Changing a minibinder against a Solirubrobacterales helix-turn-helix protein

The target is a helix-turn-helix domain-containing protein from Solirubrobacterales, or possibly one domain of it.

Target sequence: MIDPLSVREAAQRLAVSPVAVRQQIAGGRLPAIKRGRDWWVDPRAVERMRRLPARSGRPLSASLAWAVLLLASGDEEAADRVVQHPRYRTRARAWLREHALSEAAPRLRARAVLEDFDAHPSELRRIAARPDVLLTGASAGAVVRLVGKPSAVEVYASAGRREAMMQRHALTPGSGPVRIRWVADEIWNALRANGEKRAPRSAVLLDLLESDEPRARREAVRALASLRS

Starting binder sequence: MSGLSPEAARLLERAARRHPRGYRAFLRQVRRAGMSDRELARVINRIVANLRSLGLSDEDIELYLEGLFEMAEDDGEYLDELLRDFMRALR

Folding the sequences together gives this model.
């Protein structure tokens, strides 16, 4: 059973006020679940935040973050769908020219809300196979998938499908092997492509930076550097 | 269904055998959405081709197709939204 943190406990670990923690939750920077009146924070998300540079700054909006990631992956058509006004696409290009993704990753955190779940091992492959998810992180790597039965699954999904997915796959919040990155519905609709099953390459690599595995994080840094060529 | 590639036809048939109630629900929802057999075949062919290009096995692709059937059973309006997105992207 996972022991999520209260807002007070998260604030203590992050050395900030409880108000600041609530603002980070509202801004999508810190994954949490509301139960009644209280927020319950994922301790792994708190630890990941502690590892990031202290001066994270205000994140880009979810739409602009996705435009940056899609342009970095070379998908201009998808970037146009996510940010309909040409001014925002121009801004995304300028931002991408001025920042290395591995160093500026904290600025892109609003792209999704991360949540971890326990699930029966038989559900992992079923979640990965869903038509309405995009594989990301380690789950997007052909090597992991081709080697065998997955021990973990990481996907992007529409935030509006949270309850349905939890019910279908018997997901319970926890520290288990299922990681879902919830995308706001309006952005999700623009991201979904014609049978695409993998998140944009840049997003996959960015998500690997948040891996609990140091080797995966190092590989992601190298790959993100070569992506900018 | 006419217009399916040999691979797509085979995988769809296997998924349908494993989930016949869901497959029937899926076909009903496709018809309700006004999608022709030709349009559906194009969508399925593209889905199968894309998944194969990512290295997914027959079993994984079959599970994906079964997922579409399950969506039809659970929430036909949601499946309609997904299908419209697929159709829009084909044009």
């Amino acid at each position: 059973m996972i022991d999520p943190l209260s807002v007070r406990e998260a604030a203590q670990r992050l050395a900030v006020s409880p108000v600041a923690v609530r603002q980070q939750i509202a801004g999508g920077r810190l994954p949490a679940i509301k139960r009644g009146r209280d927020w319950w924070v994922d301790p792994r998300a708190v630890e990941r935040m502690r590892r990031l540079p202290a001066r994270s700054g205000r994140p880009l909006s979810a739409s602009l973050a996705w435009a940056v990631l899609l342009l970095a992956s070379g998908d201009e058509e998808a970037a146009d769908r996510v940010v309909q006004h040409p001014r925002y696409r121009t801004r995304a290009r300028a931002w991408l020219r001025e920042h290395a993704l591995s160093e500026a990753a904290p600025r892109l955190r609003a792209r999704a809300v991360l949540e971890d779940f326990d699930a029966h091992p038989s559900e992992l492959r079923r979640i990965a196979a869903r038509p309405d998810v995009l594989l990301t992180g380690a789950s997007a790597g052909a090597v992991v998938r081709l080697v065998g039965k997955p021990s973990a699954v990481e996907v992007y999904a529409s935030a509006g499908r949270r309850e349905a997915m939890m019910q279908r796959h018997a997901l319970t919040p926890g520290s288990g092997p299922v990681r879902i990155r919830w995308v706001a519905d309006e952005i999700w609709n623009a991201l979904r492509a014609n049978g695409e099953k993998r998140a944009p390459r840049s997003a996959v690599l960015l998500d690997l930076l948040e891996s609990d595995e140091p080797r995966a994080r190092r590989e992601a840094v190298r790959a993100l550097a070569s992506l900018r060529s | 269904m006419s217009g399916l590639s040999p691979e797509a036809a085979r995988l769809l048939e296997r998924a349908a055998r494993r989930h016949p109630r869901g497959y029937r629900a899926f076909l009903r929802q496709v018809r309700r959405a006004g999608m022709s057999d030709r349009e559906l075949a194009r969508v399925i062919n593209r889905i199968v081709a894309n998944l194969r290009s990512l290295g997914l096995s027959d079993e994984d692709i079959e599970l994906y197709l079964e997922g579409l059937f399950e969506m039809a059973e659970d929430d036909g309006e949601y499946l309609d939204e997904l299908l419209r997105d697929f159709m829009r992207a084909l044009r």

All structures and effects described here are computed predictions, and none has been confirmed by experiment.

In the starting binder, the first parent, Met71 rests against the target's Pro131 and Asp132, and Leu82 against its Arg192. Does predicted binding rise after M71D and L82E together?

Prediction: No, it falls sharply, and no reliable bound arrangement emerges. Two nonpolar side chains become acids, and Asp71 would sit near the target's own acidic Asp132. Repulsion and lost packing are plausible causes, though the pair cannot show which change is responsible. The parent stays.

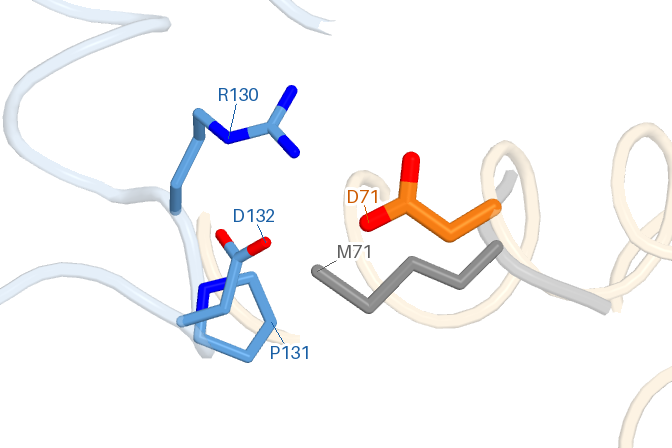
M71D laid onto the parent's pose near target Arg130, Pro131 and Asp132, with the old side chain gray, the new one orange and target residues blue. Each close-up shows one of several predicted models, with close polar atoms joined by dashes; the text follows the consensus of the predictions, so the two can differ.

Binder Leu63, on helix 4, lies against the target's Arg125 and Ala129. Might the L63Q variant be expected to bind more poorly?

Prediction: Yes, much poorer binding is expected, with no dependable placement on the target. Glutamine is close to leucine in size but has a polar tip, which probably suits neither alanine's methyl group nor the hydrocarbon stem of arginine. Leu63 is kept.

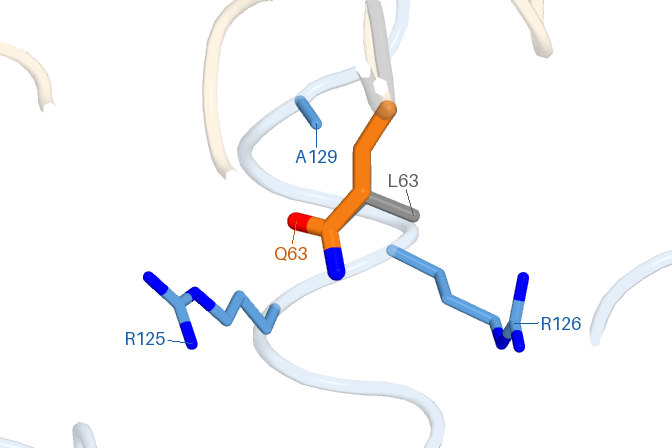
L63Q laid onto the parent's pose beside target Arg125, Arg126 and Ala129.

On binder helix 3, Leu51 leans on the target's Lys197. Is it true that L51F would impair predicted recognition of the target?

Prediction: True, recognition would be badly impaired, and the model cannot settle on a complex. Both residues are hydrophobic, so shape is the likelier problem: a rigid ring may crowd the target or the binder's own helices. The change is dropped.

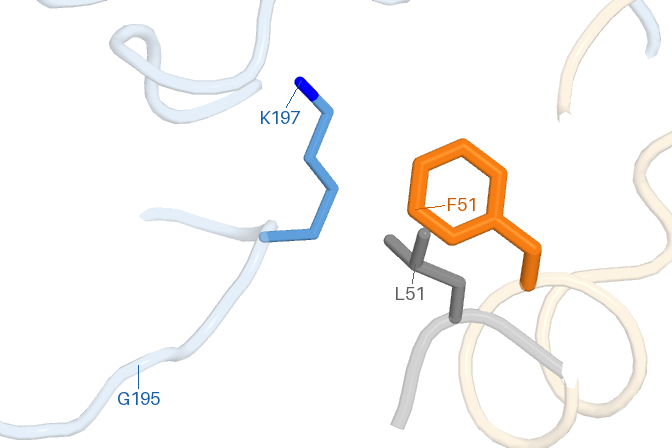
L51F with target Gly195 and Lys197.

Is the binder improved by M71G alone, which removes the helix 4 side chain touching target Pro131 and Asp132?

Prediction: It appears not; modelled binding worsens greatly, and the binder's position becomes uncertain. Glycine adds no charge, so losing methionine is costly even without repulsion. Lost packing against the proline could explain both variants at this position, and glycine may also loosen the helix. Met71 stays.

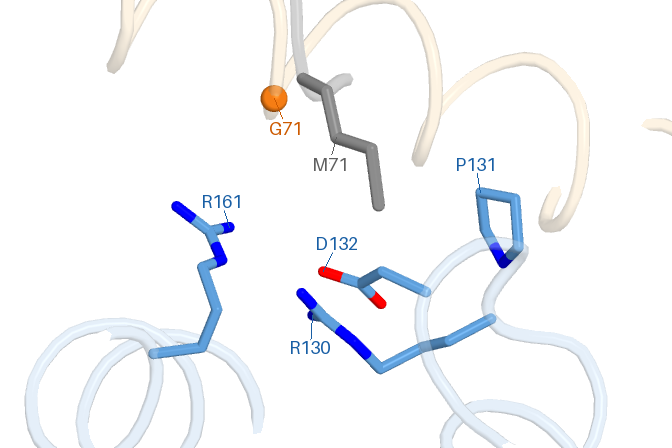
M71G with target Arg130, Pro131, Asp132 and Arg161.

Glu81, on binder helix 5, only grazes the target's Arg192. Where does E81D belong: predicted stronger binder, weaker binder, or no change?

Prediction: Essentially no change. Aspartate keeps the charge on a shorter side chain and also just brushes Arg192, so there seems to be little contact to lose. The parent is retained.

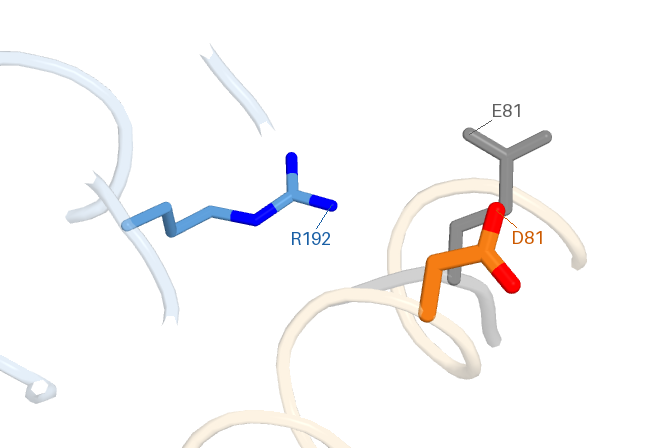
E81D with target Arg192.

Leu56 sits in the binder loop between helices 3 and 4 and has no lasting contact with the target. Does predicted binding rise after L56F?

Prediction: Yes, it rises. Phe56 reaches the target's Leu135, Leu146 and Lys197. The larger ring probably fills a nonpolar space, formed by two leucines and the lysine's stem, that Leu56 left open. This variant becomes the parent.

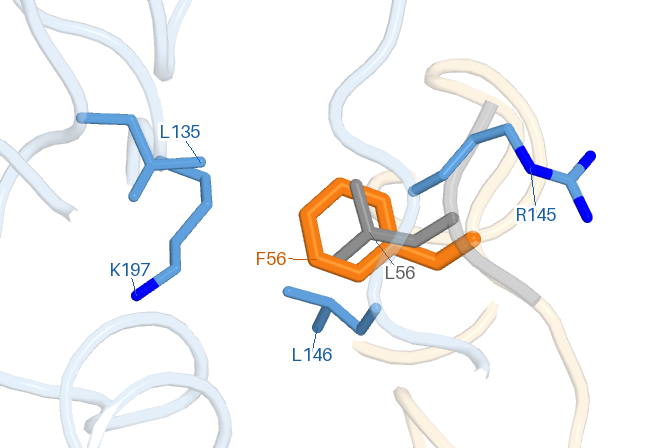
L56F with target Leu135, Arg145, Leu146 and Lys197.

Next along that loop, binder Ser57 makes only glancing contact with target Arg125 in this parent. Might the S57D variant be expected to bind more poorly?

Prediction: No; binding should be similar. Asp57 forms a salt bridge with Arg125, but the binder already has Glu59 and Asp60 nearby, and another acid may have little to add. Ser57 is kept.

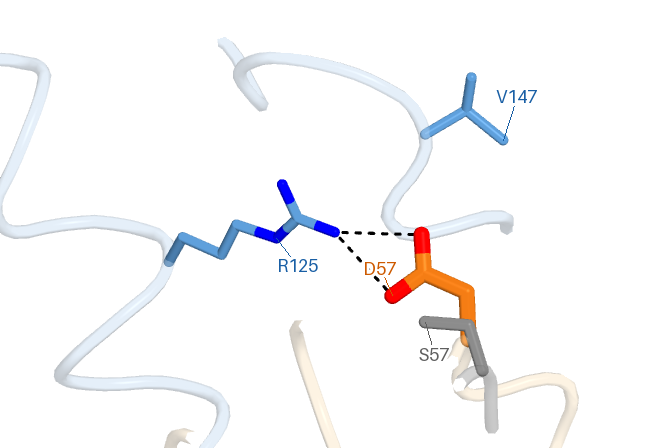
S57D with target Arg125 and Val147.

Binder Leu63 contacts target Arg125 and Ala129, while Phe86 on helix 5 skims Arg192 and Gly195. Is it true that L63I with F86W would impair predicted recognition?

Prediction: Not true; recognition stays about steady. Ile63 keeps Ala129 and trades Arg125 for Arg126, while Trp86 has no consistent target contact. Among other shifts, binder Phe56 and Tyr64 pick up Ala129, and Phe56 leaves Leu146. Isoleucine is probably tolerated because it preserves a nonpolar surface at position 63. Neither change is carried forward.

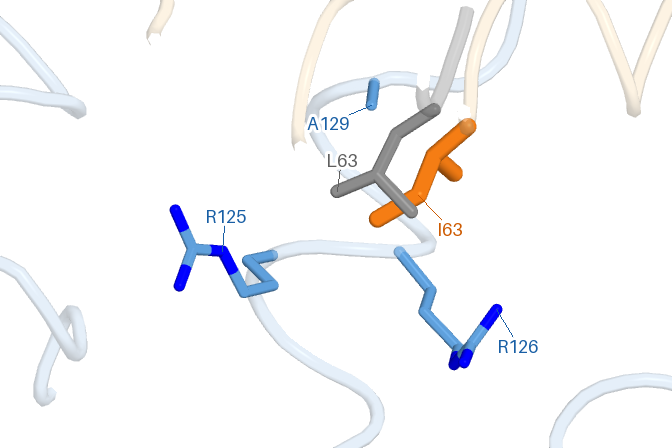
L63I with target Arg125, Arg126 and Ala129.

Is the binder improved by L63E, which puts an acid where leucine meets the target's Arg125 and Ala129?

Prediction: It appears not; computed binding is far worse, and no trustworthy complex forms. Nearby arginines do not make this a good place for negative charge. As with glutamine, the likely cost is a polar group where nonpolar packing is needed. The parent stays.

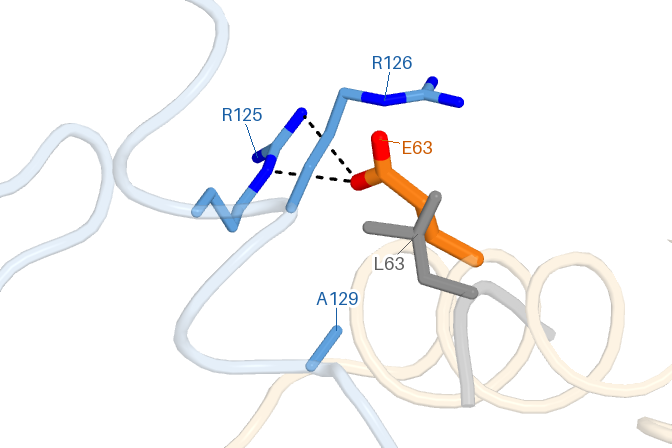
L63E with target Arg125, Arg126 and Ala129.

Tyr78, on binder helix 5, hydrogen-bonds to target Asp132 and lies against both Asp132 and Arg161. Y78F removes its hydroxyl, while L63D replaces the leucine touching Arg125 and Ala129. Is the pair a predicted stronger binder, a weaker binder, or no change?

Prediction: A much weaker binder, which the model cannot place with confidence. Given the glutamine and glutamate results at position 63, L63D could account for this, but the effect of Y78F cannot be separated out. Both are dropped.

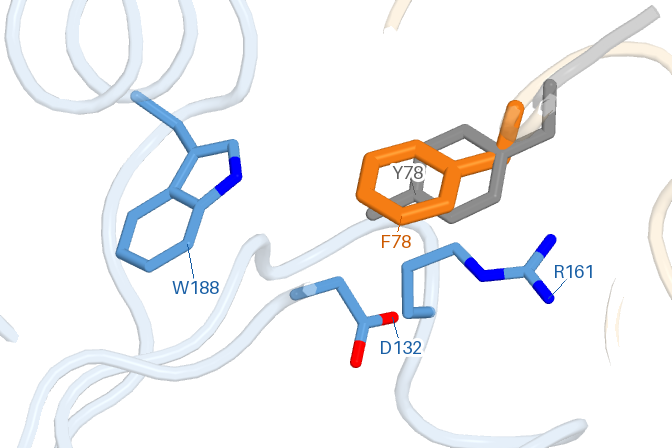
Y78F laid onto the parent's pose near target Asp132, Arg161 and Trp188.

Tyr64, on binder helix 4, spans the target's Pro131 and Lys197. Does predicted binding rise after Y64I?

Prediction: No, it falls steeply. Ile64 touches Ala129 and Lys197 but misses Pro131, and binder Asp60 loses its salt bridge to Arg125. New contacts from binder Glu70 and Asp74 to target Arg168 do not compensate. A flat aromatic ring fits well against proline, and the smaller, branched isoleucine probably cannot replace it. Tyr64 is kept.

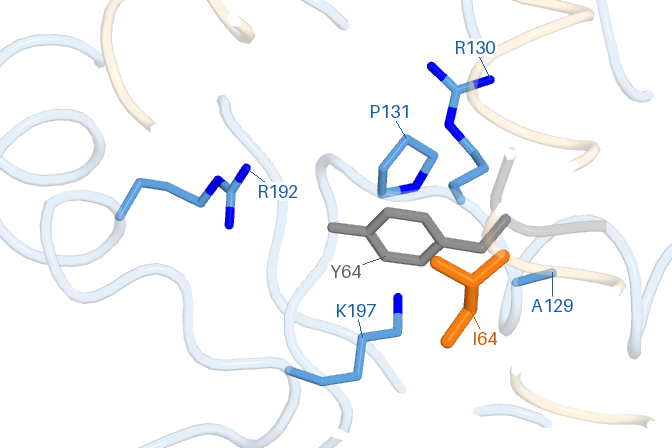
Y64I with target Ala129, Arg130, Pro131, Arg192 and Lys197.

Leu54, on binder helix 3, rests against target Lys197 and Arg198, and Glu81 has no regular target contact in this parent. Might the variant with L54I and E81Q be expected to bind more poorly?

Prediction: No; it should bind better. Ile54 keeps the same partners, Gln81 lightly touches target Arg192, and binder Leu82 gains contact with Pro131. A subtle improvement in fit is possible, but these small shifts do not clearly explain the gain or assign it to either change. Both enter the new parent.

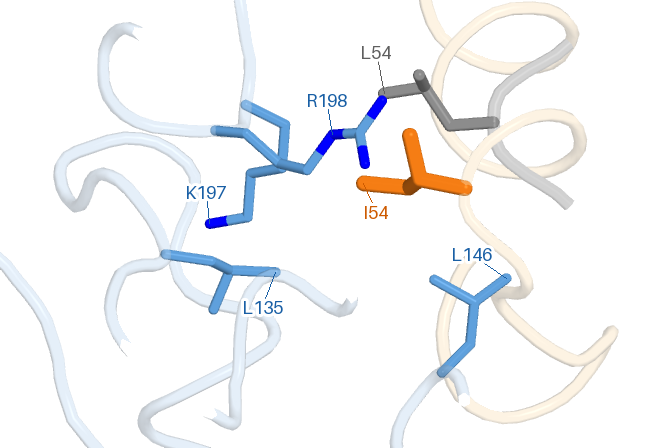
L54I with target Leu135, Leu146, Lys197 and Arg198.

Binder Glu70 forms a salt bridge with target Arg168, and Tyr78 contacts Arg161 and hydrogen-bonds to Asp132. Is it true that E70Y with Y78E would impair predicted recognition?

Prediction: Not true; recognition stays much the same. Tyr70 lies against Arg168 without the salt bridge. Glu78 pairs with Arg161 but also comes close to the like-charged Asp132. Gains and losses may cancel, or these sites may simply be permissive. The parent is retained.

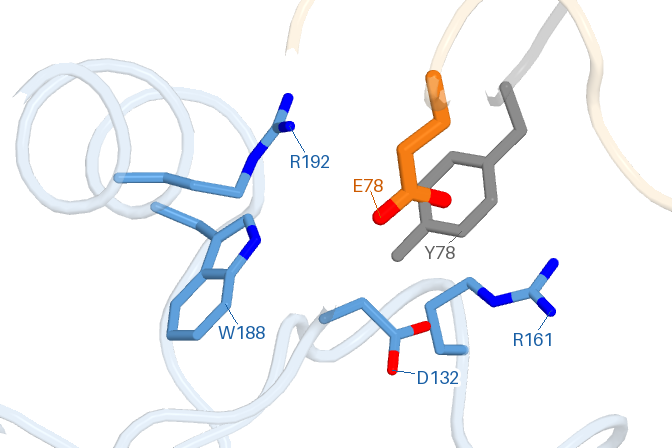
Y78E with target Asp132, Arg161, Trp188 and Arg192.

His19 lies in a binder loop and makes no sustained contact with the target. Is the binder improved by H19M?

Prediction: It appears not; computed binding hardly moves. Met19 also stays clear of the target, which probably explains the lack of effect. His19 remains.

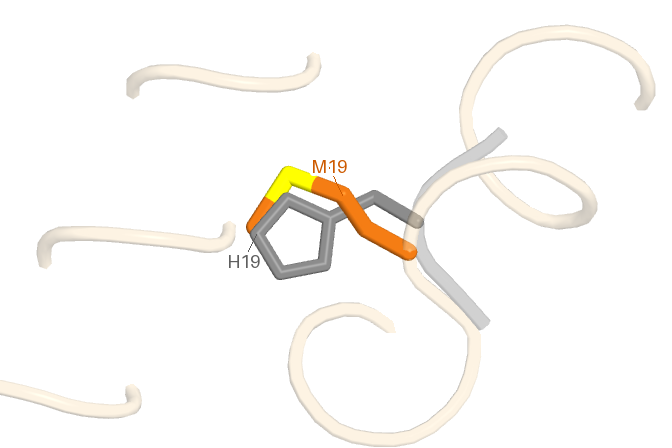
H19M, with no target residue close enough to be drawn.

Neither Gln29 on binder helix 2 nor Met35 in the following loop holds a contact with the target. Does Q29R with M35I give a predicted stronger binder, a weaker binder, or no change?

Prediction: A stronger binder, although neither new residue engages the target. Binder Tyr78 switches its hydrogen bond from target Asp132 to Trp188 and settles against Arg192, Gln81 hydrogen-bonds to Arg192, and Leu82 leaves Pro131. The changes may adjust how the binder presents helix 5, but the contacts do not show how, or which change matters. This variant becomes the parent.

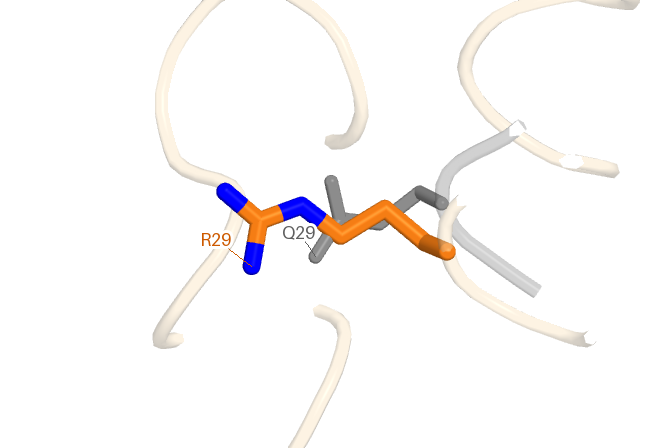
Q29R, with no target residue near enough to appear.

Glu59, on binder helix 4, forms a salt bridge with target Arg125. Does predicted binding rise after the charge reversal E59R?

Prediction: No, it stays roughly flat. The salt bridge disappears, and Arg59 sits near the positively charged target Arg126. A flexible side chain exposed to water may absorb such a mismatch at little cost. Glu59 is kept.

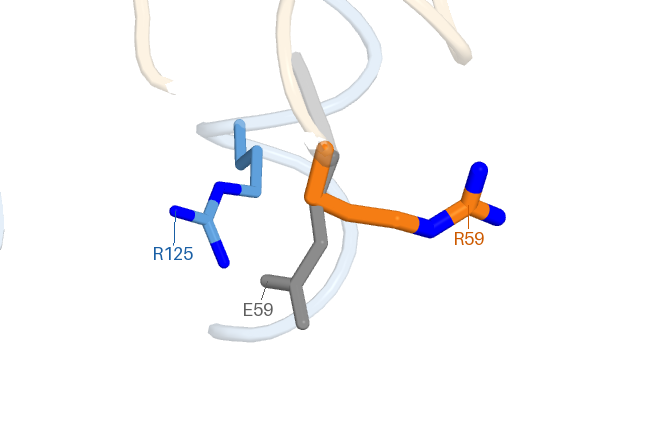
E59R with target Arg125.

Binder Glu70 has a salt bridge to target Arg168, while Asp85 on helix 5 has one to Arg192 and touches Ala193. Might the variant with E70Q and D85Q be expected to bind more poorly?

Prediction: No; binding should be similar. Both glutamines stay against the same partners without the salt bridges. Binder Asp74 now pairs with Arg168, Tyr78 returns from Trp188 to Asp132, and Gln81 loses its hydrogen bond to Arg192. The polar contacts seem able to rearrange with little net cost. The parent stays.

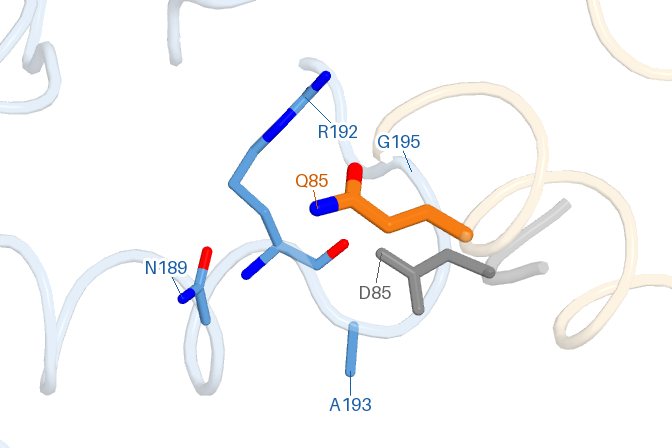
D85Q with target Asn189, Arg192, Ala193 and Gly195.

The best design overall carries Q29R, M35I, L54I, L56F and E81Q. It is predicted to bind far better than the starting binder, and its interface is modelled with confidence.

Final binder sequence: MSGLSPEAARLLERAARRHPRGYRAFLRRVRRAGISDRELARVINRIVANLRSIGFSDEDIELYLEGLFEMAEDDGEYLDQLLRDFMRALR

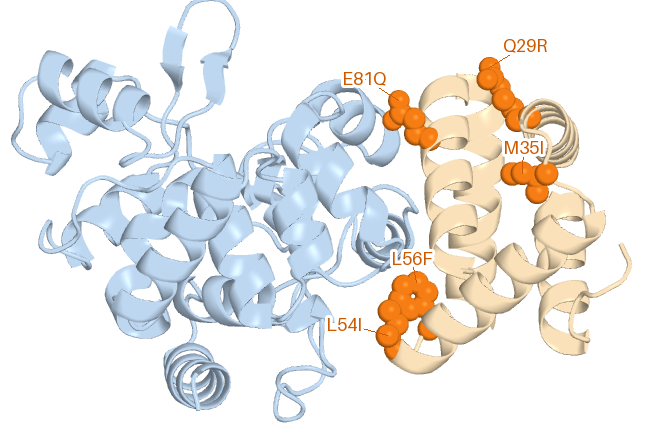
The whole final complex, with the target pale blue, the binder pale orange and side chains that differ from the start as orange spheres.

Although this face of the target is rich in arginine, the predictions favor well-fitted nonpolar packing over added charge. On binder helix 4, they favor leucine or isoleucine at position 63 against target Ala129 and the neighboring arginines, tyrosine at 64 across Pro131 and Lys197, and methionine at 71 against Pro131 and Asp132. Around target Lys197, they favor leucine at 51 and phenylalanine at 56, which also reaches Ala129 and Leu135 in the final design. Ile54 is favored in combination with Gln81, as is the pair Arg29 and Ile35 away from the interface.

The polar contacts appear more forgiving. Binder positions 57, 59, 70, 78, 81 and 85, near target Arg125, Arg161, Arg168 and Arg192, each accept a substitution with little predicted effect, some as part of a pair. What the predictions disfavor is a polar or acidic residue at 63, the loss of methionine at 71, a shift from tyrosine to the smaller isoleucine at 64, and a bulky ring at 51.